User: My starting design is a 91-residue minibinder: GNEEFERLMEFLANVFKNPTPVSKAILEVMIYALENILEEAEKNGKPPKIKFIFILIDDDDTPIVFPLSAALDPEALKELIEFLKELLEKQ

Its target is a bacterial Fe/B12 periplasmic-binding domain-containing protein: MSLSIYFLLPNRSYAGDGTRSTLGLSVENHFAFAVYMYGEYPPFNEYNVGNIEWVRDMEGDVFNLGGDPPDVEDLQLTPITIEELGERMRDADVIIPYGLPKPSSPPPDTCG

How does the binder sit on it?

Model: The structures and binding changes here are all computed, not measured. The binder's first strand pairs with the target backbone from I95 to K102. Its second helix lays I26 and V29 on a hydrophobic patch that includes target L8 and M37, while binder N36, E39 and E40 engage target R90. At the edges, the first helix touches target L100 and P103, and binder D61 hydrogen-bonds to target Y14. This design is our first baseline.

User: Is the E39R+I55S design predicted to be a stronger binder than the baseline?

Model: No, it is predicted to be much weaker. Binder E39 forms a salt bridge with target R90, whereas arginine brings a like charge and finds no steady partner. In the binder's strand, S55 keeps backbone hydrogen bonds but loses the isoleucine's packing against target I96. Either loss could matter, and the pair doesn't separate them.

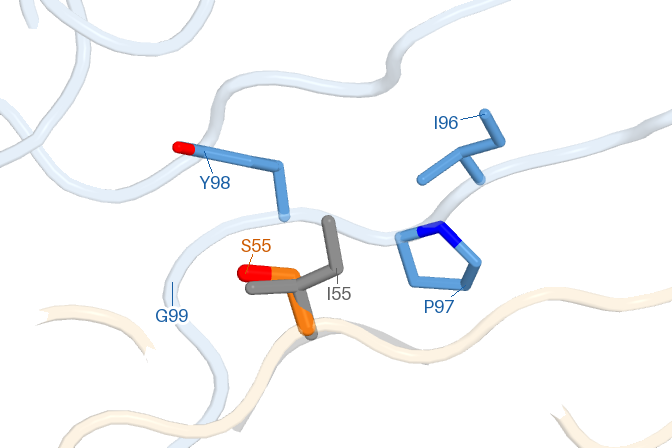
I55S beside target I96, P97, Y98 and G99, with the old side chain gray, the new one orange and target residues blue. Dashes in these pictures mark polar contacts in a single prediction; the description keeps to bonds found in a majority of the models.

User: Is I57F expected to bind less well than the baseline?

Model: No, comparable binding is predicted, so I57 stays. Both side chains rest against target Y14 and G99, with the same backbone bonds to target L100 and K102. The ring also reaches target Y98, to no evident benefit. This strand position seems to have room for a larger hydrophobic group.

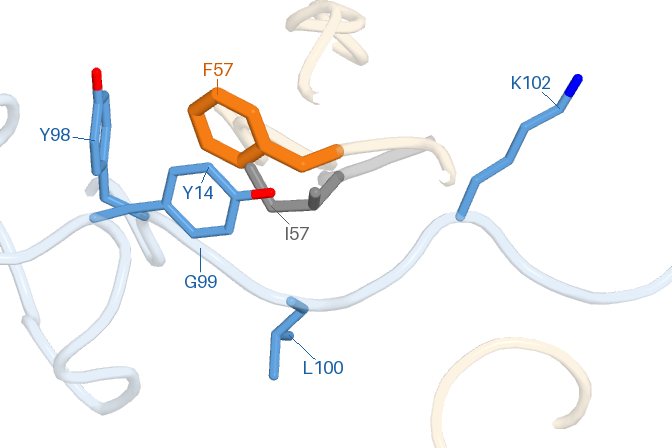
I57F with target Y14, Y98, G99, L100 and K102.

User: Any binding penalty from L68F?

Model: None; the prediction is a large bonus, and this design becomes the baseline. Neither leucine nor phenylalanine at this second-strand position makes steady contact with the target, so direct contacts don't explain the gain. Elsewhere, binder I50 picks up packing against target A92, D93 and V94, while binder K51 and F54 lose some. The ring may adjust the binder's own packing, but that is an inference.

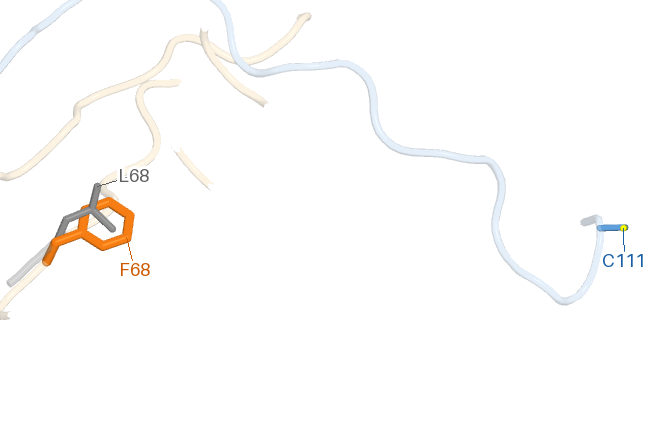
L68F with target C111.

User: How does F11Y alter the interaction with the target?

Model: The modelled interaction is greatly diminished. Binder F11, in the first helix, has no steady target contact, while tyrosine reaches target P103, P106 and P107. Meanwhile, binder V29 loses target I82 and binder I50 loses target V94. The added hydroxyl may shift how the binder sits, trading established packing for peripheral contacts.

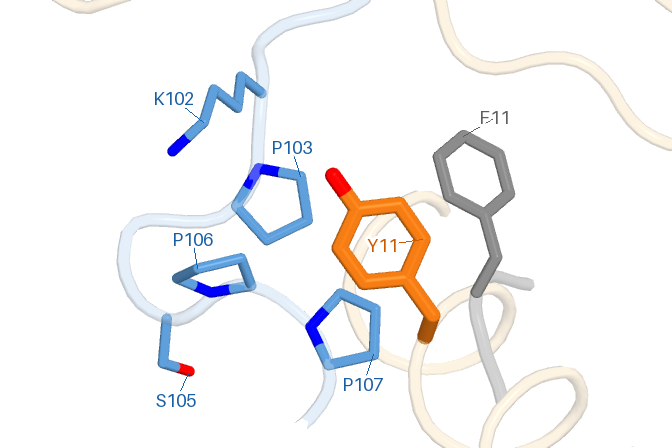
F11Y with target K102, P103, S105, P106 and P107.

User: Consider D61F. Does it raise, lower or preserve binding?

Model: It lowers predicted binding sharply. Binder D61, on the second strand, both touches target Y14 and hydrogen-bonds to it. Phenylalanine still touches the tyrosine but cannot make that bond, and binder I55 also loses contact with target I96. A polar partner appears to suit this spot better than another ring.

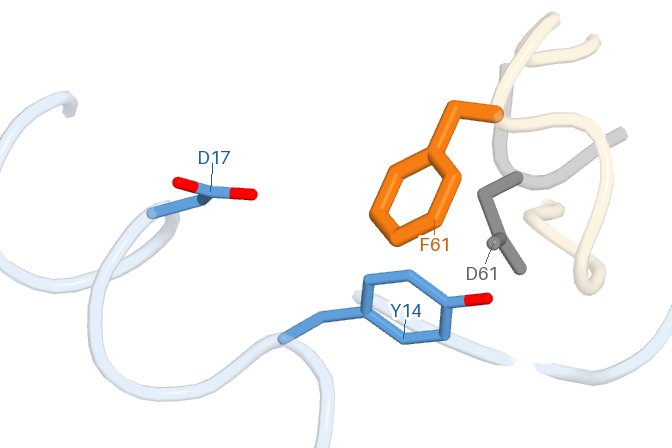
D61F with target Y14 and D17.

User: Should I expect I50V to leave binding intact, or change it?

Model: Expect a change for the worse. Binder I50 sits in the loop just before the first strand and lies along target A92, D93, V94 and I95. Valine, one carbon smaller, retains only target I95. Hydrophobic character alone seems insufficient without the reach.

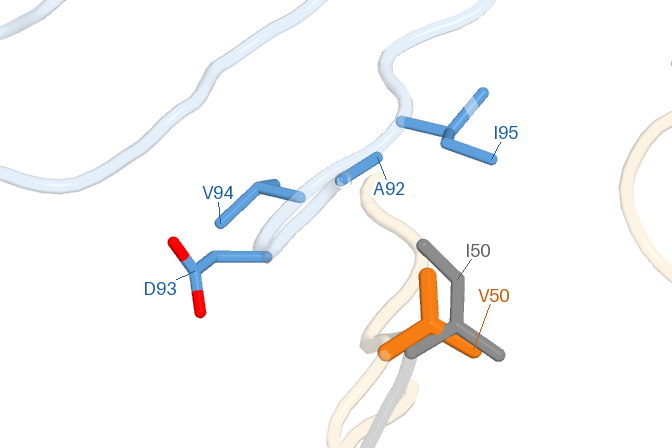
I50V with target A92, D93, V94 and I95.

User: Is N14V+V22K expected to be a stronger binder than the baseline?

Model: No, it is predicted to be far weaker. In the baseline, binder N14 in the first helix touches target P103, and binder V22 in the second touches target P10. The new design cannot be placed reliably on the target, so its contacts are unknown and neither replacement can be singled out.

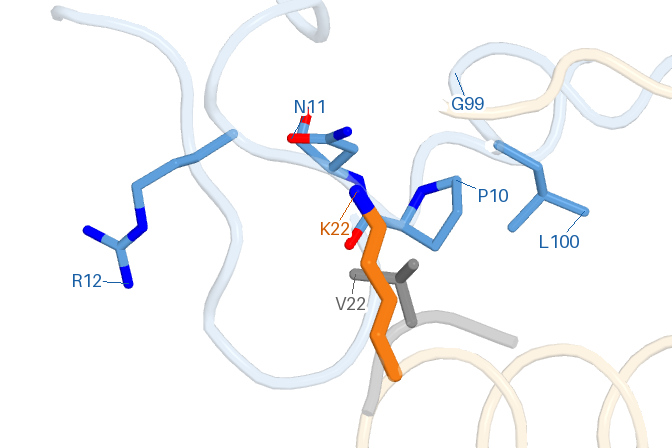
V22K, laid onto the baseline's pose, with target P10, N11, R12, G99 and L100.

User: Is weaker binding expected from S23L+I50H?

Model: Yes, much weaker binding is predicted. Binder S23, in the second helix, only grazes target L100, while binder I50 lines the target stretch from A92 to I95. Again, no trustworthy arrangement emerges for the new complex. A polar histidine could fit that stretch poorly, or leucine could crowd its neighbors, but both ideas are conjecture.

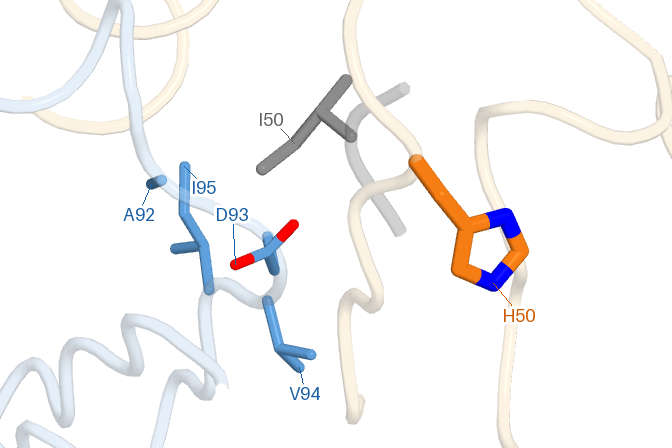
I50H, laid onto the baseline's pose, with target A92, D93, V94 and I95.

User: Any binding penalty from E40L in the binder?

Model: Yes, a penalty is predicted. Leucine still lies against target R90 but cannot form the glutamate's salt bridge. Its helix neighbors, binder N36 and E39, also lose their polar bonds to that arginine. This suggests that an acid at position 40 helps hold the whole cluster together.

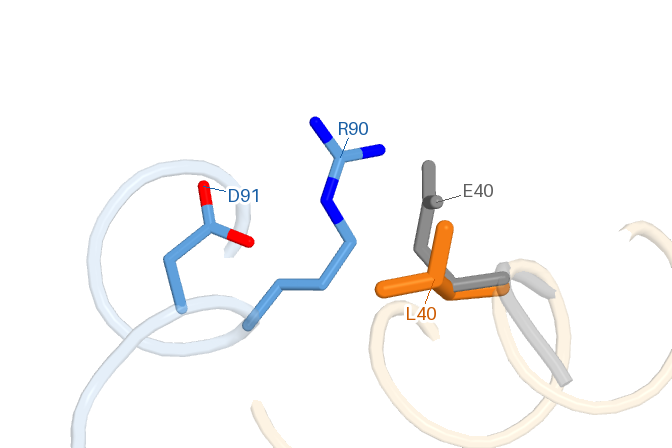
Binder E40L with target R90 and D91.

User: How does V22E+E40D alter the interaction?

Model: The computed interaction is enhanced, so both replacements join L68F in the baseline. Binder E22 touches target P10 as valine does, and binder D40 keeps the packing and salt bridge with target R90. Binder N36 gains a hydrogen bond to the backbone of target G86, perhaps because the shorter acid lets the helix settle differently. The gain comes despite like charges nearby: binder E22 is close to target E40, and binder D40 to target D91. Neither replacement can take the credit alone.

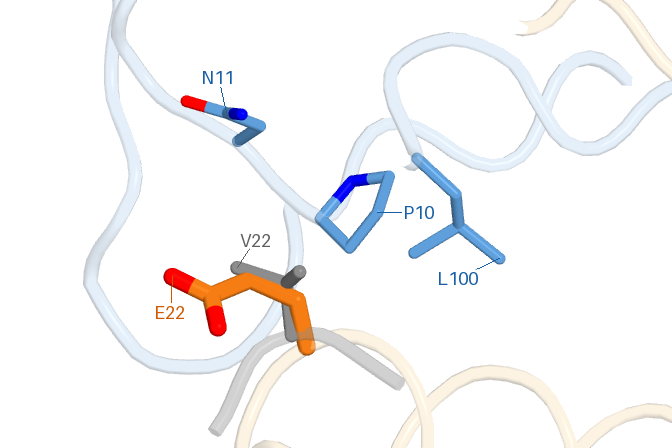
V22E with target P10, N11 and L100.

User: Consider I57E. Does it raise, lower or preserve binding?

Model: It lowers predicted binding. Glutamate keeps contact with target Y14, adds target P101 and hydrogen-bonds to target N11. However, it gives up the isoleucine's packing against target G99 and the backbone bond to target K102. Since phenylalanine preserves both, a hydrophobic side chain probably keeps this end of the strand better seated.

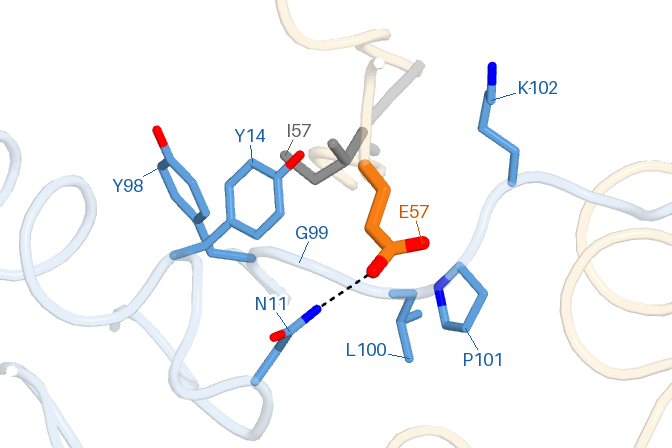
I57E with target N11, Y14 and Y98 through K102.

User: Should I expect E22F to leave binding intact, or change it?

Model: Expect it to stay about the same, so the baseline keeps E22. Phenylalanine maintains contact with target P10, adds target N11 and E40, and removes the like-charge pairing, although binder I37 loses its contact with target R90. With an acid and an aromatic ring faring alike, that nearby charge seems to cost little overall.

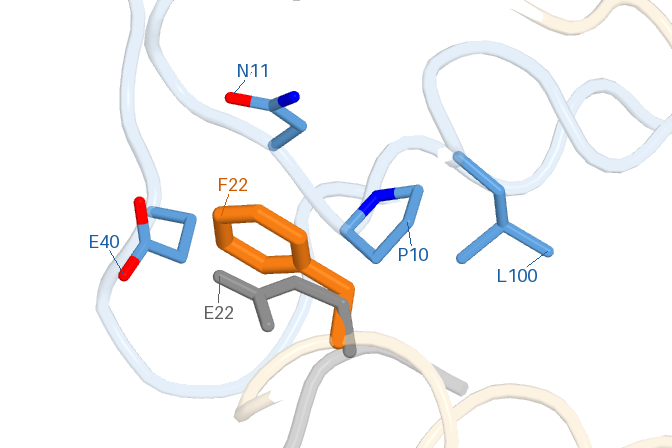
E22F with target P10, N11, E40 and L100.

User: Is K46E+D61A expected to be a stronger binder than the baseline?

Model: No, it is predicted to be weaker. Binder K46 reaches from a loop to form a salt bridge with target D91 and a hydrogen bond to the backbone of target R90; glutamate makes neither. Binder A61 loses the aspartate's bond and packing with target Y14 and only brushes target K102. The result agrees with D61F, though the charge reversal could also be responsible.

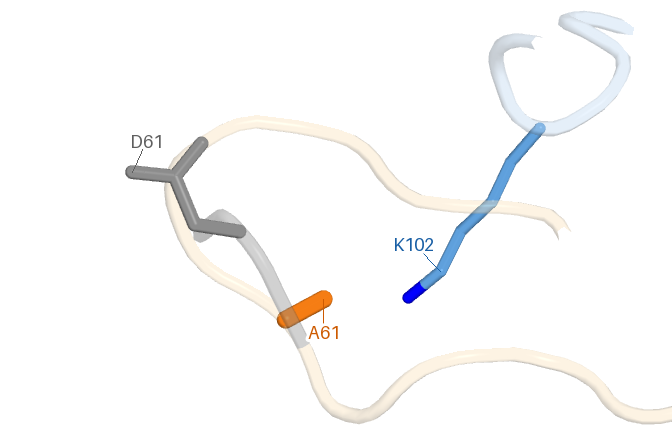
D61A, with the old binder laid onto the new pose, beside target K102.

User: Is K49R predicted to bind less well?

Model: No, similar binding is expected, and K49 stays. This binder loop lysine lies against target D93 and forms a salt bridge with it, whereas arginine makes only marginal contact. That bridge appears dispensable, as charge pairs exposed to water often are.

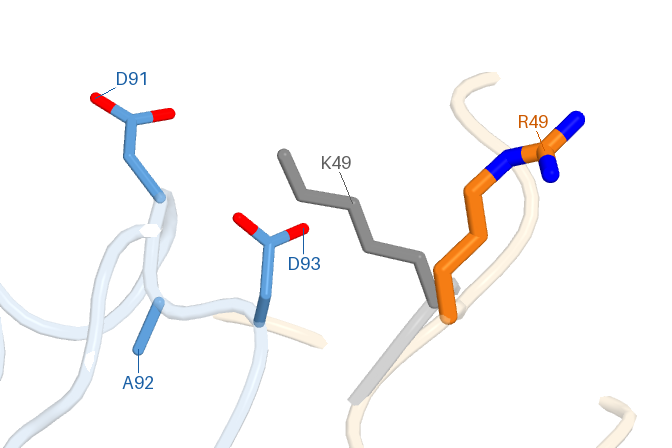
K49R with target D91, A92 and D93.

User: Any binding penalty from Y32L+V65T?

Model: None is predicted, and no bonus either, so the baseline stands. In the second helix, binder Y32 touches target I82 and E83, while leucine touches target I82 and G86. Binder position 65, on the second strand, has no steady target contact with either side chain. Leucine may supply enough hydrophobic surface to stand in for the ring.

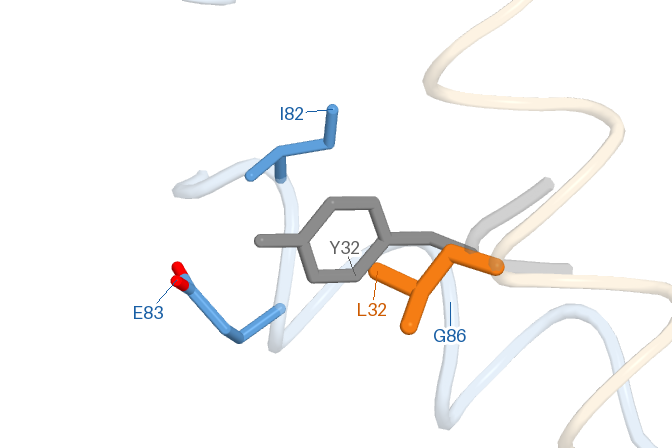
Y32L with target I82, E83 and G86.

User: How does V29M+I53F alter the interaction?

Model: The modelled interaction is severely diminished. Binder V29 nestles among target L8, M37, I82, L85 and M89, but methionine holds none of those contacts. On the first strand, binder F53 still touches target V94 but loses the isoleucine's packing with target I96 and its backbone bond to target I95. Both replacements add bulk, suggesting that a close fit is disrupted, though their separate effects are unknown.

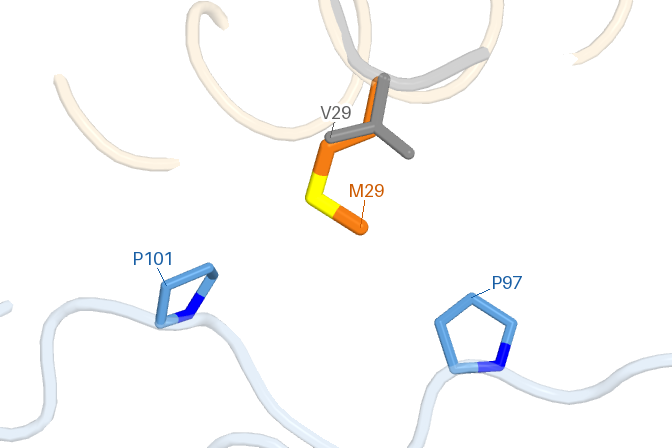
V29M, with the old binder laid onto the new pose, beside target P97 and P101.

User: Which design comes out best overall?

Model: The one carrying V22E+E40D+L68F, predicted to bind far better than the start and modelled with a confident interface: GNEEFERLMEFLANVFKNPTPESKAILEVMIYALENILEDAEKNGKPPKIKFIFILIDDDDTPIVFPFSAALDPEALKELIEFLKELLEKQ

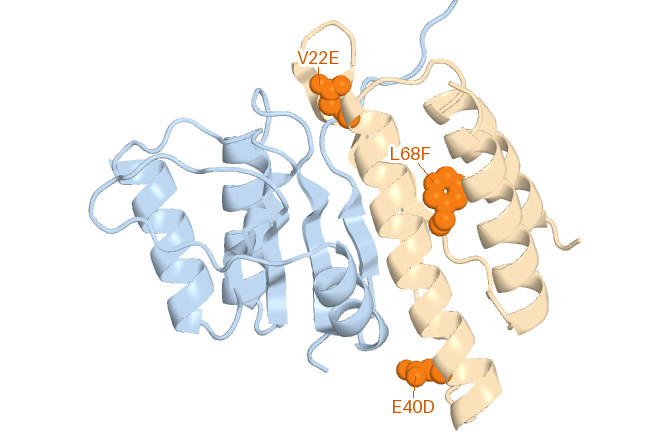
The whole final complex, with the target pale blue, the binder pale orange and the side chains from V22E, E40D and L68F as orange spheres.

User: What does this target want from a binder?

Model: The predictions favor a hydrophobic strand paired with the target backbone, with isoleucine at binder positions 53 and 55, isoleucine or phenylalanine at 57, and I50 leading into it. Beside it, binder I26 and a compact V29 cover the hydrophobic patch. The preferences at 29, 53 and 55 rest on paired replacements, and I26 on contacts alone.

Around that core, they favor an acid at binder position 40 for target R90, binder D61 for target Y14, and possibly binder E39 and K46 for target R90 and D91. Phenylalanine is favored at binder position 68 despite having no steady target contact. Binder positions 22, 32, 49 and 65 tolerate some variation.

The predictions argue against shortening binder I50, putting an acid at 57 or tyrosine at 11, enlarging 29 and 53 together, or swapping the acids at 40 and 61 for hydrophobic side chains.